# Reading a minibinder interface on a Jeotgalibacillus protein

A methionine reaches out from one of the target's helices, offering a flexible, oily side chain for a partner to lean on. Leucines and isoleucines extend the nonpolar surface nearby, with acidic residues along its edges. The site belongs to the UPF0178 protein JMA_21720 from Jeotgalibacillus, and the partner is a 72-residue minibinder.

Target sequence: MEQDKNISIYVDADACPGEIKNKIMTYISKADIRFVATYNHYSANEDQTLWTYIDAGSEAVDMYILNRVKAGDLVITQDIGLASLVLPKGVYAISPRGKEYNQDTIETSLSFRYLYQEERKKGRFHSGPKKVSKNDLDKFTASLKKFFD

Starting binder sequence: MKEKIISKEEFKKIFKEFLKKLPKSIQPRAIKLFEMLLENYDPNQEEYPERRVRYFLFYIYLKFKKEILKNQ

In silico complex, binder last:
Amino acid sequence: MEQDKNISIYVDADACPGEIKNKIMTYISKADIRFVATYNHYSANEDQTLWTYIDAGSEAVDMYILNRVKAGDLVITQDIGLASLVLPKGVYAISPRGKEYNQDTIETSLSFRYLYQEERKKGRFHSGPKKVSKNDLDKFTASLKKFFD
Amino acid sequence: MKEKIISKEEFKKIFKEFLKKLPKSIQPRAIKLFEMLLENYDPNQEEYPERRVRYFLFYIYLKFKKEILKNQ
Repeated sequence: MEQDKNISIYVDADACPGEIKNKIMTYISKADIRFVATYNHYSANEDQTLWTYIDAGSEAVDMYILNRVKAGDLVITQDIGLASLVLPKGVYAISPRGKEYNQDTIETSLSFRYLYQEERKKGRFHSGPKKVSKNDLDKFTASLKKFFD
Repeated sequence: MKEKIISKEEFKKIFKEFLKKLPKSIQPRAIKLFEMLLENYDPNQEEYPERRVRYFLFYIYLKFKKEILKNQ
């Protein structure tokens, strides 16, 4: 007998690649899944029972998730700011590229990001890839499996 | 190691100092975002661990980073 669902996965879907969404969906029997996005990312092809679209900016997506997460839940996000807000609530956070957020890595990332901004020369940022690499997908898959183990 | 606890009133003072460092054009939006955070995280909370205060301010900074750096 499979365990009852008592964990929610909230996905910050504005910047979540389709391959990552597909992987998350393989856990539909183990967790309640909620994709959260702004209307910029609306698609009639998506399963509306699993999607919540927010009529405001990306901050409202963050607030929707923050208001609803409970200890033991999982948040999928590229936004380290959102990750830092949910971790103290006993909520786990993983990036779409398989990075597992924790307090130590948040503190290091915020400090490094802050210093980097003060020393950065203009034009040095690389564009992020549009598509998840096979390596990223493998990392994410492993991190997601570990969370449910 | 016990984390320093910051009262809600002290947090608001810290935020006001942070706000003064932001471009005036974004200050109303930063104020709104701060109020949204207080409301959605826990509106009845009167005391905040120092870490929580730092994370709230960095979250706000990240949301306006592009505009802040433009005014360097």

All the structures and binding changes here are a computational model's predictions, not laboratory observations. A script picks the changes and applies them to the best design so far, which we call the reference.

The starting binder is the first reference. Its second helix lies against the target's Met63 and Leu66, while its third runs across the target's Leu85, Ile80 and Leu110.

## N40E + R54T + Y59F

By the model's reckoning, N40E + R54T + Y59F makes a far weaker binder than the reference. The binder's Asn40 originally hydrogen-bonds to target Asn67, its Arg54 pairs with target Glu107, and its Tyr59 hydrogen-bonds to target Asp62. Disturbing these polar links together may be too costly, but the variant cannot be placed reliably on the target, and no single change can be blamed.

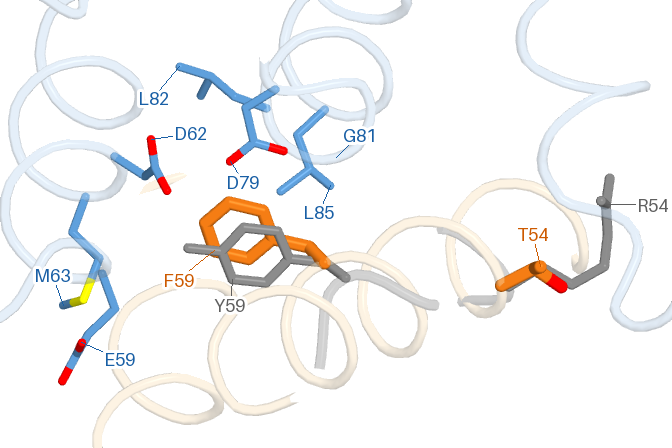
Y59F and R54T, with old side chains in gray, new ones in orange, and target residues including Asp62, Met63 and Leu85 in blue. Only one of the repeated predictions is pictured each time, with dashes for its possible hydrogen bonds; the description keeps to bonds found in a majority of the models.

## K63R

With K63R, the predicted interaction is essentially undisturbed. The binder's Lys63 forms salt bridges with target Asp62 and Asp79. Arginine instead pairs with target Glu59 and hydrogen-bonds to target Ser58, apparently an even trade along this acidic edge. The reference stays.

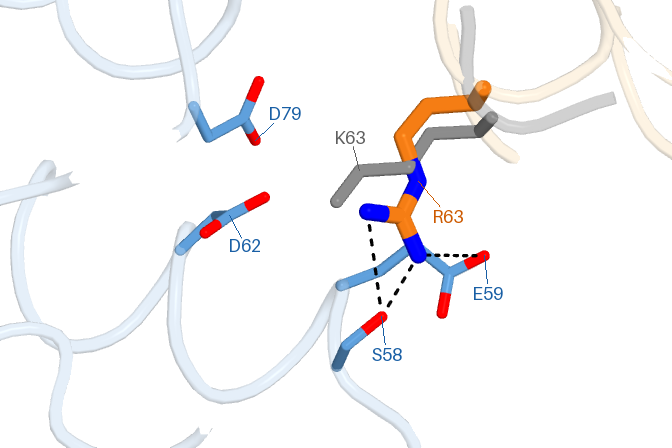
K63R beside target Ser58, Glu59, Asp62 and Asp79.

## R51H + F58V + L62N

In modelled binding, the R51H + F58V + L62N design is badly impaired. Histidine loses the binder's Arg51 hydrogen bond to target Gln103, and asparagine gives up leucine's contact with target Ile80. Valine still meets target Leu110 and adds Leu115. New contacts elsewhere, including with target Phe112, seem not to compensate, though the three effects cannot be separated.

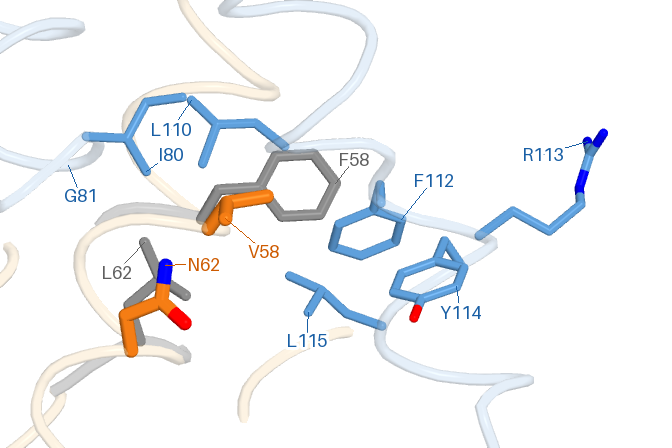
F58V and L62N near target Ile80, Leu110, Phe112 and Leu115.

## Y55S + Y59V + K65Y

Under Y55S + Y59V + K65Y, the interface is expected to become much weaker. In the reference, binder Tyr55 covers target Ser84, Ile106 and Leu110, binder Tyr59 rests on target Met63, Gly81 and Leu85, and binder Lys65 sits near the like-charged target Arg113. Shrinking both tyrosines plausibly removes too much packing, but there is no dependable structure to check.

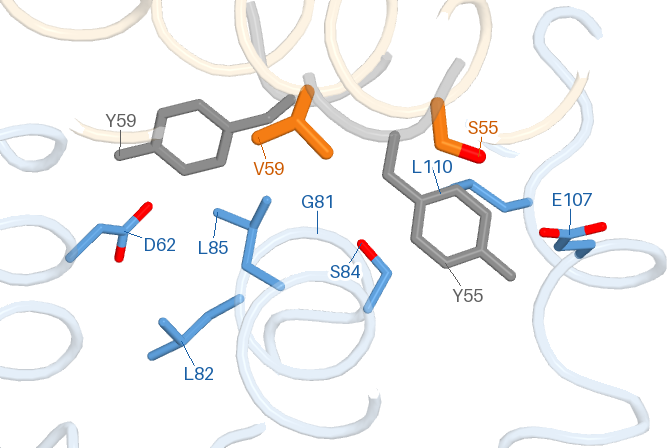
Y59V and Y55S with target Asp62, Leu85, Glu107 and Leu110.

## L69I

L69I alters the binder near its tail, and the predicted grip stays about as it was. Leucine makes no lasting contact, whereas isoleucine touches target Tyr116 and Glu119. Meanwhile, binder Arg51 loses its hydrogen bond to target Gln103. The added contact brings no clear benefit, and the change is dropped.

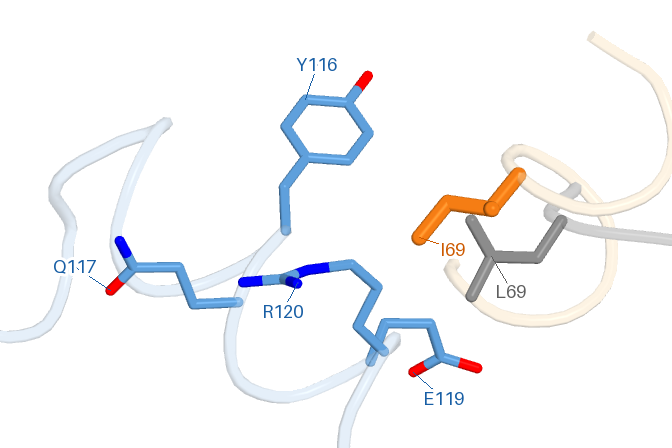
L69I next to target Tyr116 and Glu119.

## M36A + Y55R + L62A

For M36A + Y55R + L62A, the computed verdict is a large loss. The alanines trim side chains that lean on target Met63 and Ile80, while arginine puts a charge where a ring met target Ile106 and Leu110. Lost nonpolar packing is a reasonable guess, although the model finds no convincing arrangement for the complex.

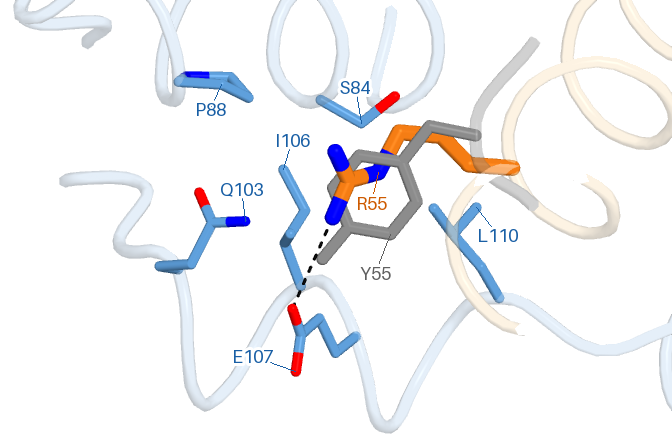
Y55R among target Ser84, Ile106, Glu107 and Leu110.

## K65T

The model rates the K65T variant about as good a binder as the reference. Threonine removes a positive charge near target Arg113 and settles against target Glu119, and binder Tyr55 gains a hydrogen bond to target Gln103. The apparent repulsion probably costs little, as often happens when water screens charges. Lysine stays.

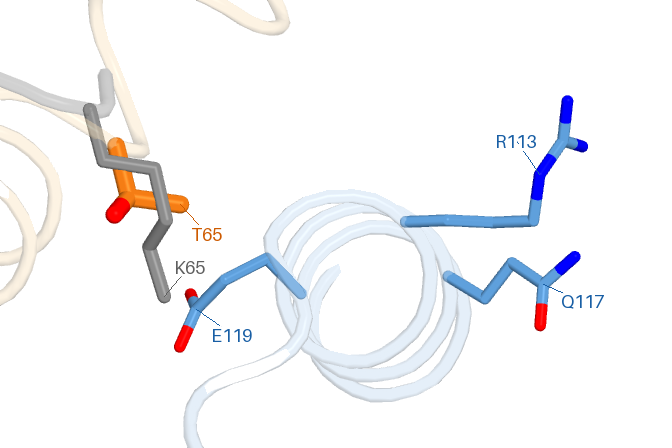
K65T with target Arg113, Gln117 and Glu119.

## Y59R

Y59R alone severely undermines the predicted interaction. The binder's Tyr59 does two jobs, lying against target Met63, Gly81 and Leu85 while hydrogen-bonding to target Asp62. Arginine could in principle pair with that aspartate, yet no reliable binding arrangement emerges. A flexible, charged chain is probably a poor substitute for a ring on this largely nonpolar patch.

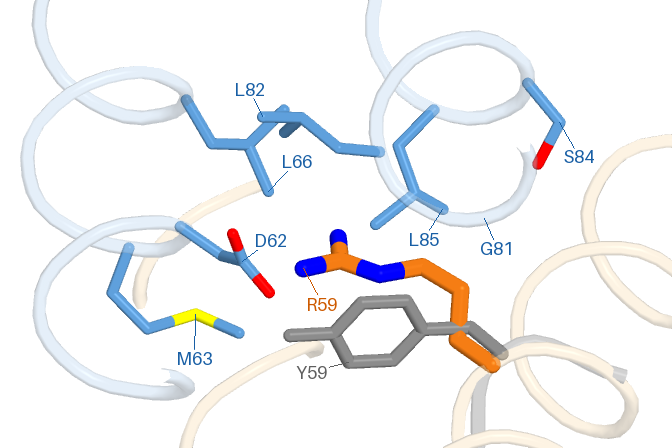
Y59R, laid onto the reference's pose, with target Asp62, Met63, Gly81 and Leu85.

## L37Y + Y41D + Y55R

Binding-wise, L37Y + Y41D + Y55R is predicted to be greatly impaired. Binder position 37 moves from target Met63 and Leu85 to Leu66, and aspartate at 41 abandons tyrosine's contacts with target Leu66 and Lys89. The binder's Arg55 gains a salt bridge to target Glu107 but leaves Ile106 and Leu110. New polar links apparently cannot offset the combined loss of packing.

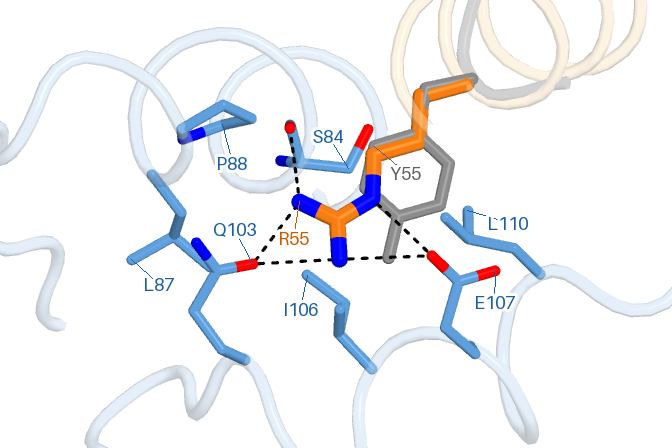
Y55R with target Ser84, Pro88, Gln103 and Glu107.

## R51K

Under R51K, the modelled interface becomes neither clearly stronger nor weaker. Lysine keeps the hydrogen bond to target Gln103, though it no longer nestles against that residue. Either long, positive side chain seems adequate, and the reference keeps arginine.

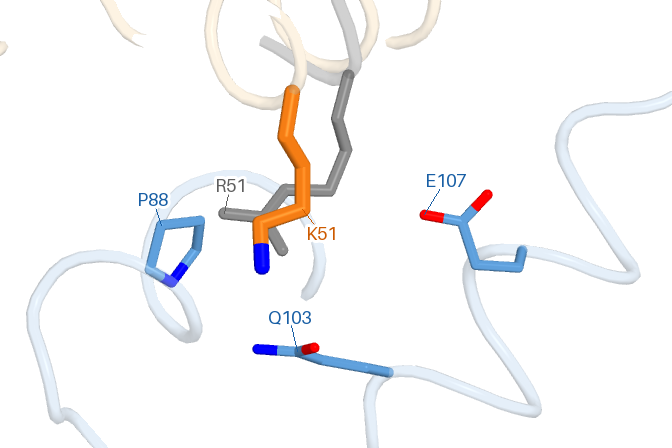
R51K near target Pro88, Gln103 and Glu107.

## M36L + I68L + L69K

The binder takes on M36L + I68L + L69K, and its computed grip is much the same. Leucine at 36 preserves the contact with target Met63, as suits a swap between nonpolar side chains. Binder position 68 still has no stable partner, and Lys69 only grazes target Glu119. None of these changes is kept.

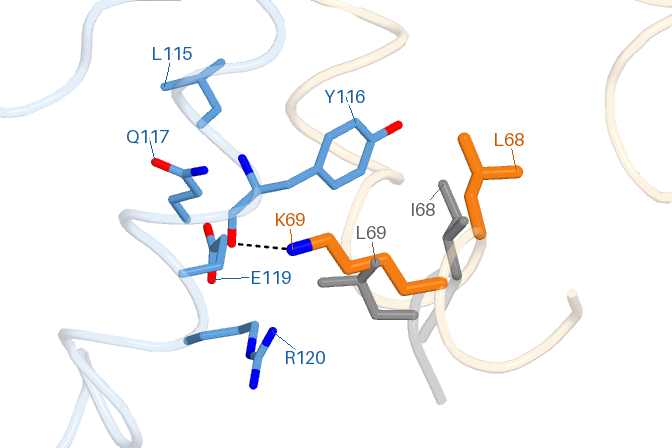
L69K and I68L near target Tyr116, Glu119 and Arg120.

## R52K + Y59F + Y61F

The model's verdict on R52K + Y59F + Y61F is a heavy loss, with no trustworthy pose. In the reference, binder Arg52 merely brushes target Pro88 and binder Tyr61 has no consistent contact. Suspicion therefore falls on Y59F, which removes the hydroxyl available to target Asp62. Both designs containing it fare badly, though neither tests it alone.

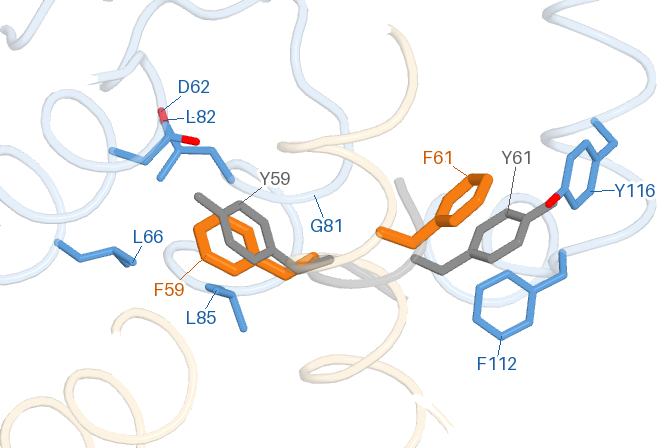
Y59F and Y61F with target Asp62, Leu85, Phe112 and Tyr116.

## R54H

R54H leaves the predicted interaction largely undisturbed. The binder trades a salt bridge with target Glu107 for histidine packing against target Phe112, and hydrogen bonds to target Asn67 and Gln103 also disappear. These polar links look replaceable, but with no clear gain the starting design remains the reference.

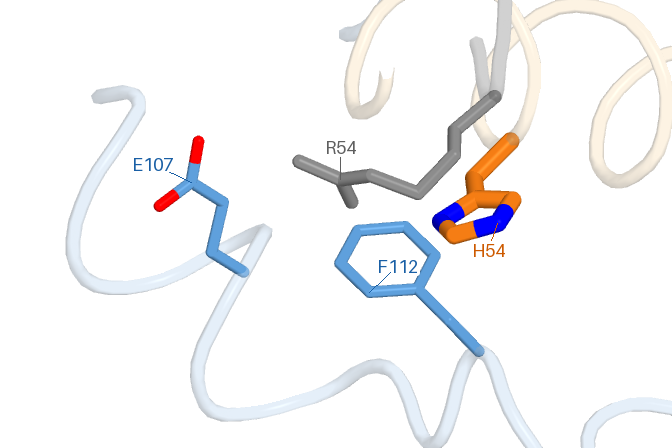
R54H with target Glu107 and Phe112.

## E9K + M36R + P49S

By the model's reckoning, E9K + M36R + P49S gives a stronger binder, which becomes the reference. Binder positions 9 and 49 have no regular target contact before or after, and Arg36 rests on target Met63 as methionine did. Binder Arg51 now reaches target Pro88, while binder Asn40 swaps its hydrogen bond to target Asn67 for packing.

Extra positive charge might suit the acidic site, but the contacts do not clearly explain the gain or assign it to one change.

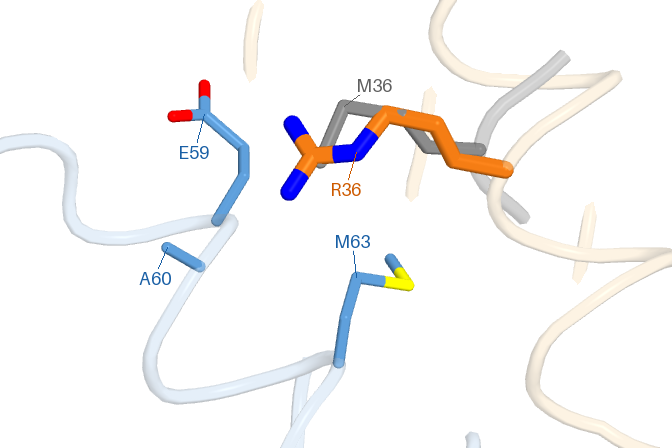
M36R beside target Glu59, Ala60 and Met63.

## R52E

In predicted binding, the R52E variant is greatly improved, and it takes over as the reference. Glutamate touches target Pro88 just as arginine did. The differences lie elsewhere: binder Tyr41 gains a backbone hydrogen bond to target Lys89, binder Tyr59 reaches target Leu82, and binder Leu37 leaves target Leu85.

A negative charge may sit more comfortably near target Lys89, or among the binder's own arginines, letting the helices settle differently. That is an inference, since Glu52 shows no salt bridge to the target.

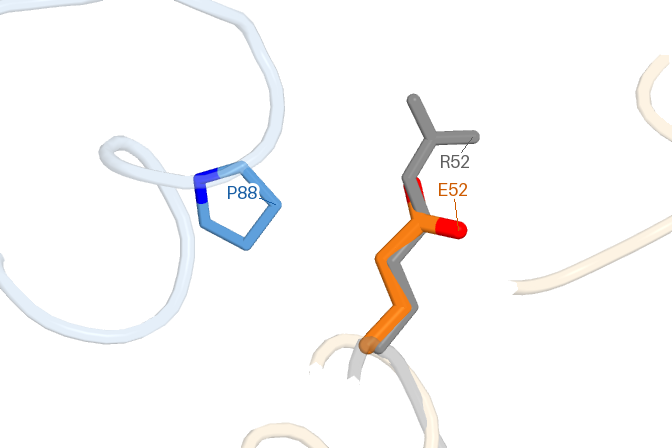
R52E beside target Pro88.

## L62W

Under L62W, the interface is expected to stay about as strong as the new reference's. The binder's Leu62 now only skims target Ile80 and Gly81. Tryptophan lies against both and hydrogen-bonds to target Asp79, while binder Phe58 loses touch with target Ser109. There seems to be room for the larger ring but little reward, so leucine stays.

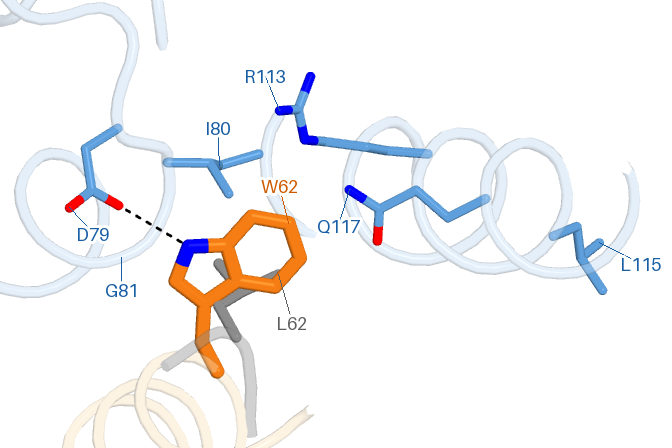
L62W with target Asp79, Ile80 and Gly81.

## L37F + Y41W + F58S

L37F + Y41W + F58S alters both contact helices, and the modelled grip loosens sharply. The enlarged residues find partners: binder Phe37 trades target Met63 for Leu66 and Leu85, and binder Trp41 keeps tyrosine's contacts while adding target Pro88.

The binder's Phe58, however, spans target Ile80, Ser84, Ile106, Ser109 and Leu110, of which serine retains only Leu110. This is a plausible cause, though it is not isolated, and binder Tyr59 also loses target Leu82. The reference stands.

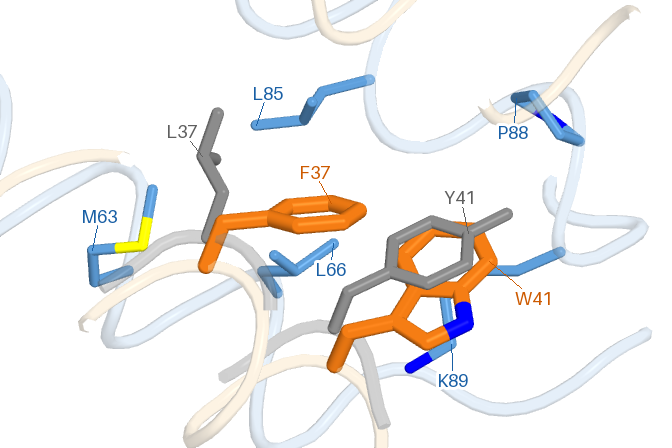
Y41W and L37F with target Met63, Leu66, Leu85, Pro88 and Lys89.

## Y55A

For Y55A, the computed verdict is roughly neutral. Alanine gives up tyrosine's hydrogen bond to target Glu107 and its packing against Pro88, Ile106 and Leu110, touching only target Ser84 and Leu85. Neighbors may compensate, since binder Leu37 regains target Leu85 and binder Phe58 adds target Gly81 and Leu115. A well-connected residue can thus be dispensable, though the reference keeps its tyrosine.

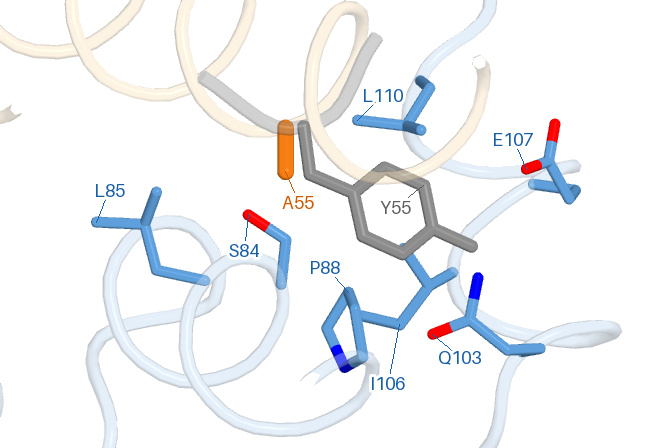
Y55A among target Ser84, Leu85, Glu107 and Leu110.

## What this target wants from a binder

The best design overall carries E9K + M36R + P49S + R52E. It is predicted to bind far better than the start, and its interface is modelled with confidence.

Final binder sequence: MKEKIISKKEFKKIFKEFLKKLPKSIQPRAIKLFERLLENYDPNQEEYSEREVRYFLFYIYLKFKKEILKNQ

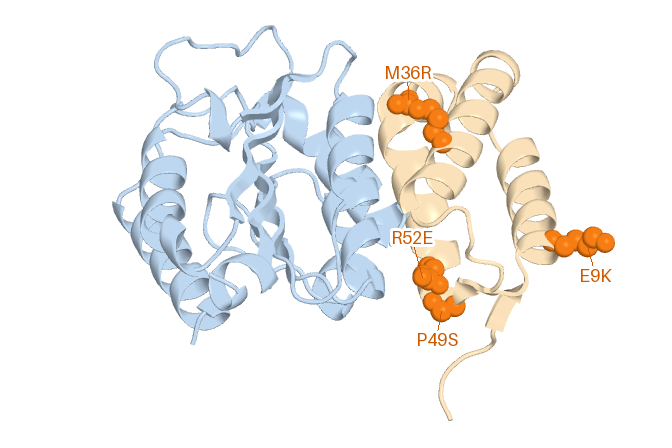
The final complex, with the target in pale blue, the binder in pale orange and side chains that differ from the start as orange spheres.

The predictions favor tyrosine at binder position 59, with its ring against target Met63, Gly81, Leu82 and Leu85 and a hydrogen bond to target Asp62. They also favor glutamate over arginine at binder position 52, the only gain traced to a single change. The binder's Lys9, Arg36 and Ser49 earn their place as a group.

Around that core, the predictions support keeping the binder's Phe58 on the patch formed by target Ile80, Ile106 and Leu110, its Tyr41 against target Leu66 and Lys89, and its Leu37 on target Met63. That evidence comes only from combined changes. At binder position 63, either lysine or arginine suits the acidic edge.

Binder positions 51, 54, 55, 62, 65 and 69 each tolerate the single substitution tried there, without clear benefit. The main thing to avoid is replacing Tyr59, since every design that does so is predicted to bind far worse. Small side chains at binder position 58, aspartate at 41 and arginine at 55 also deserve caution, as each appears only in combinations with large predicted losses.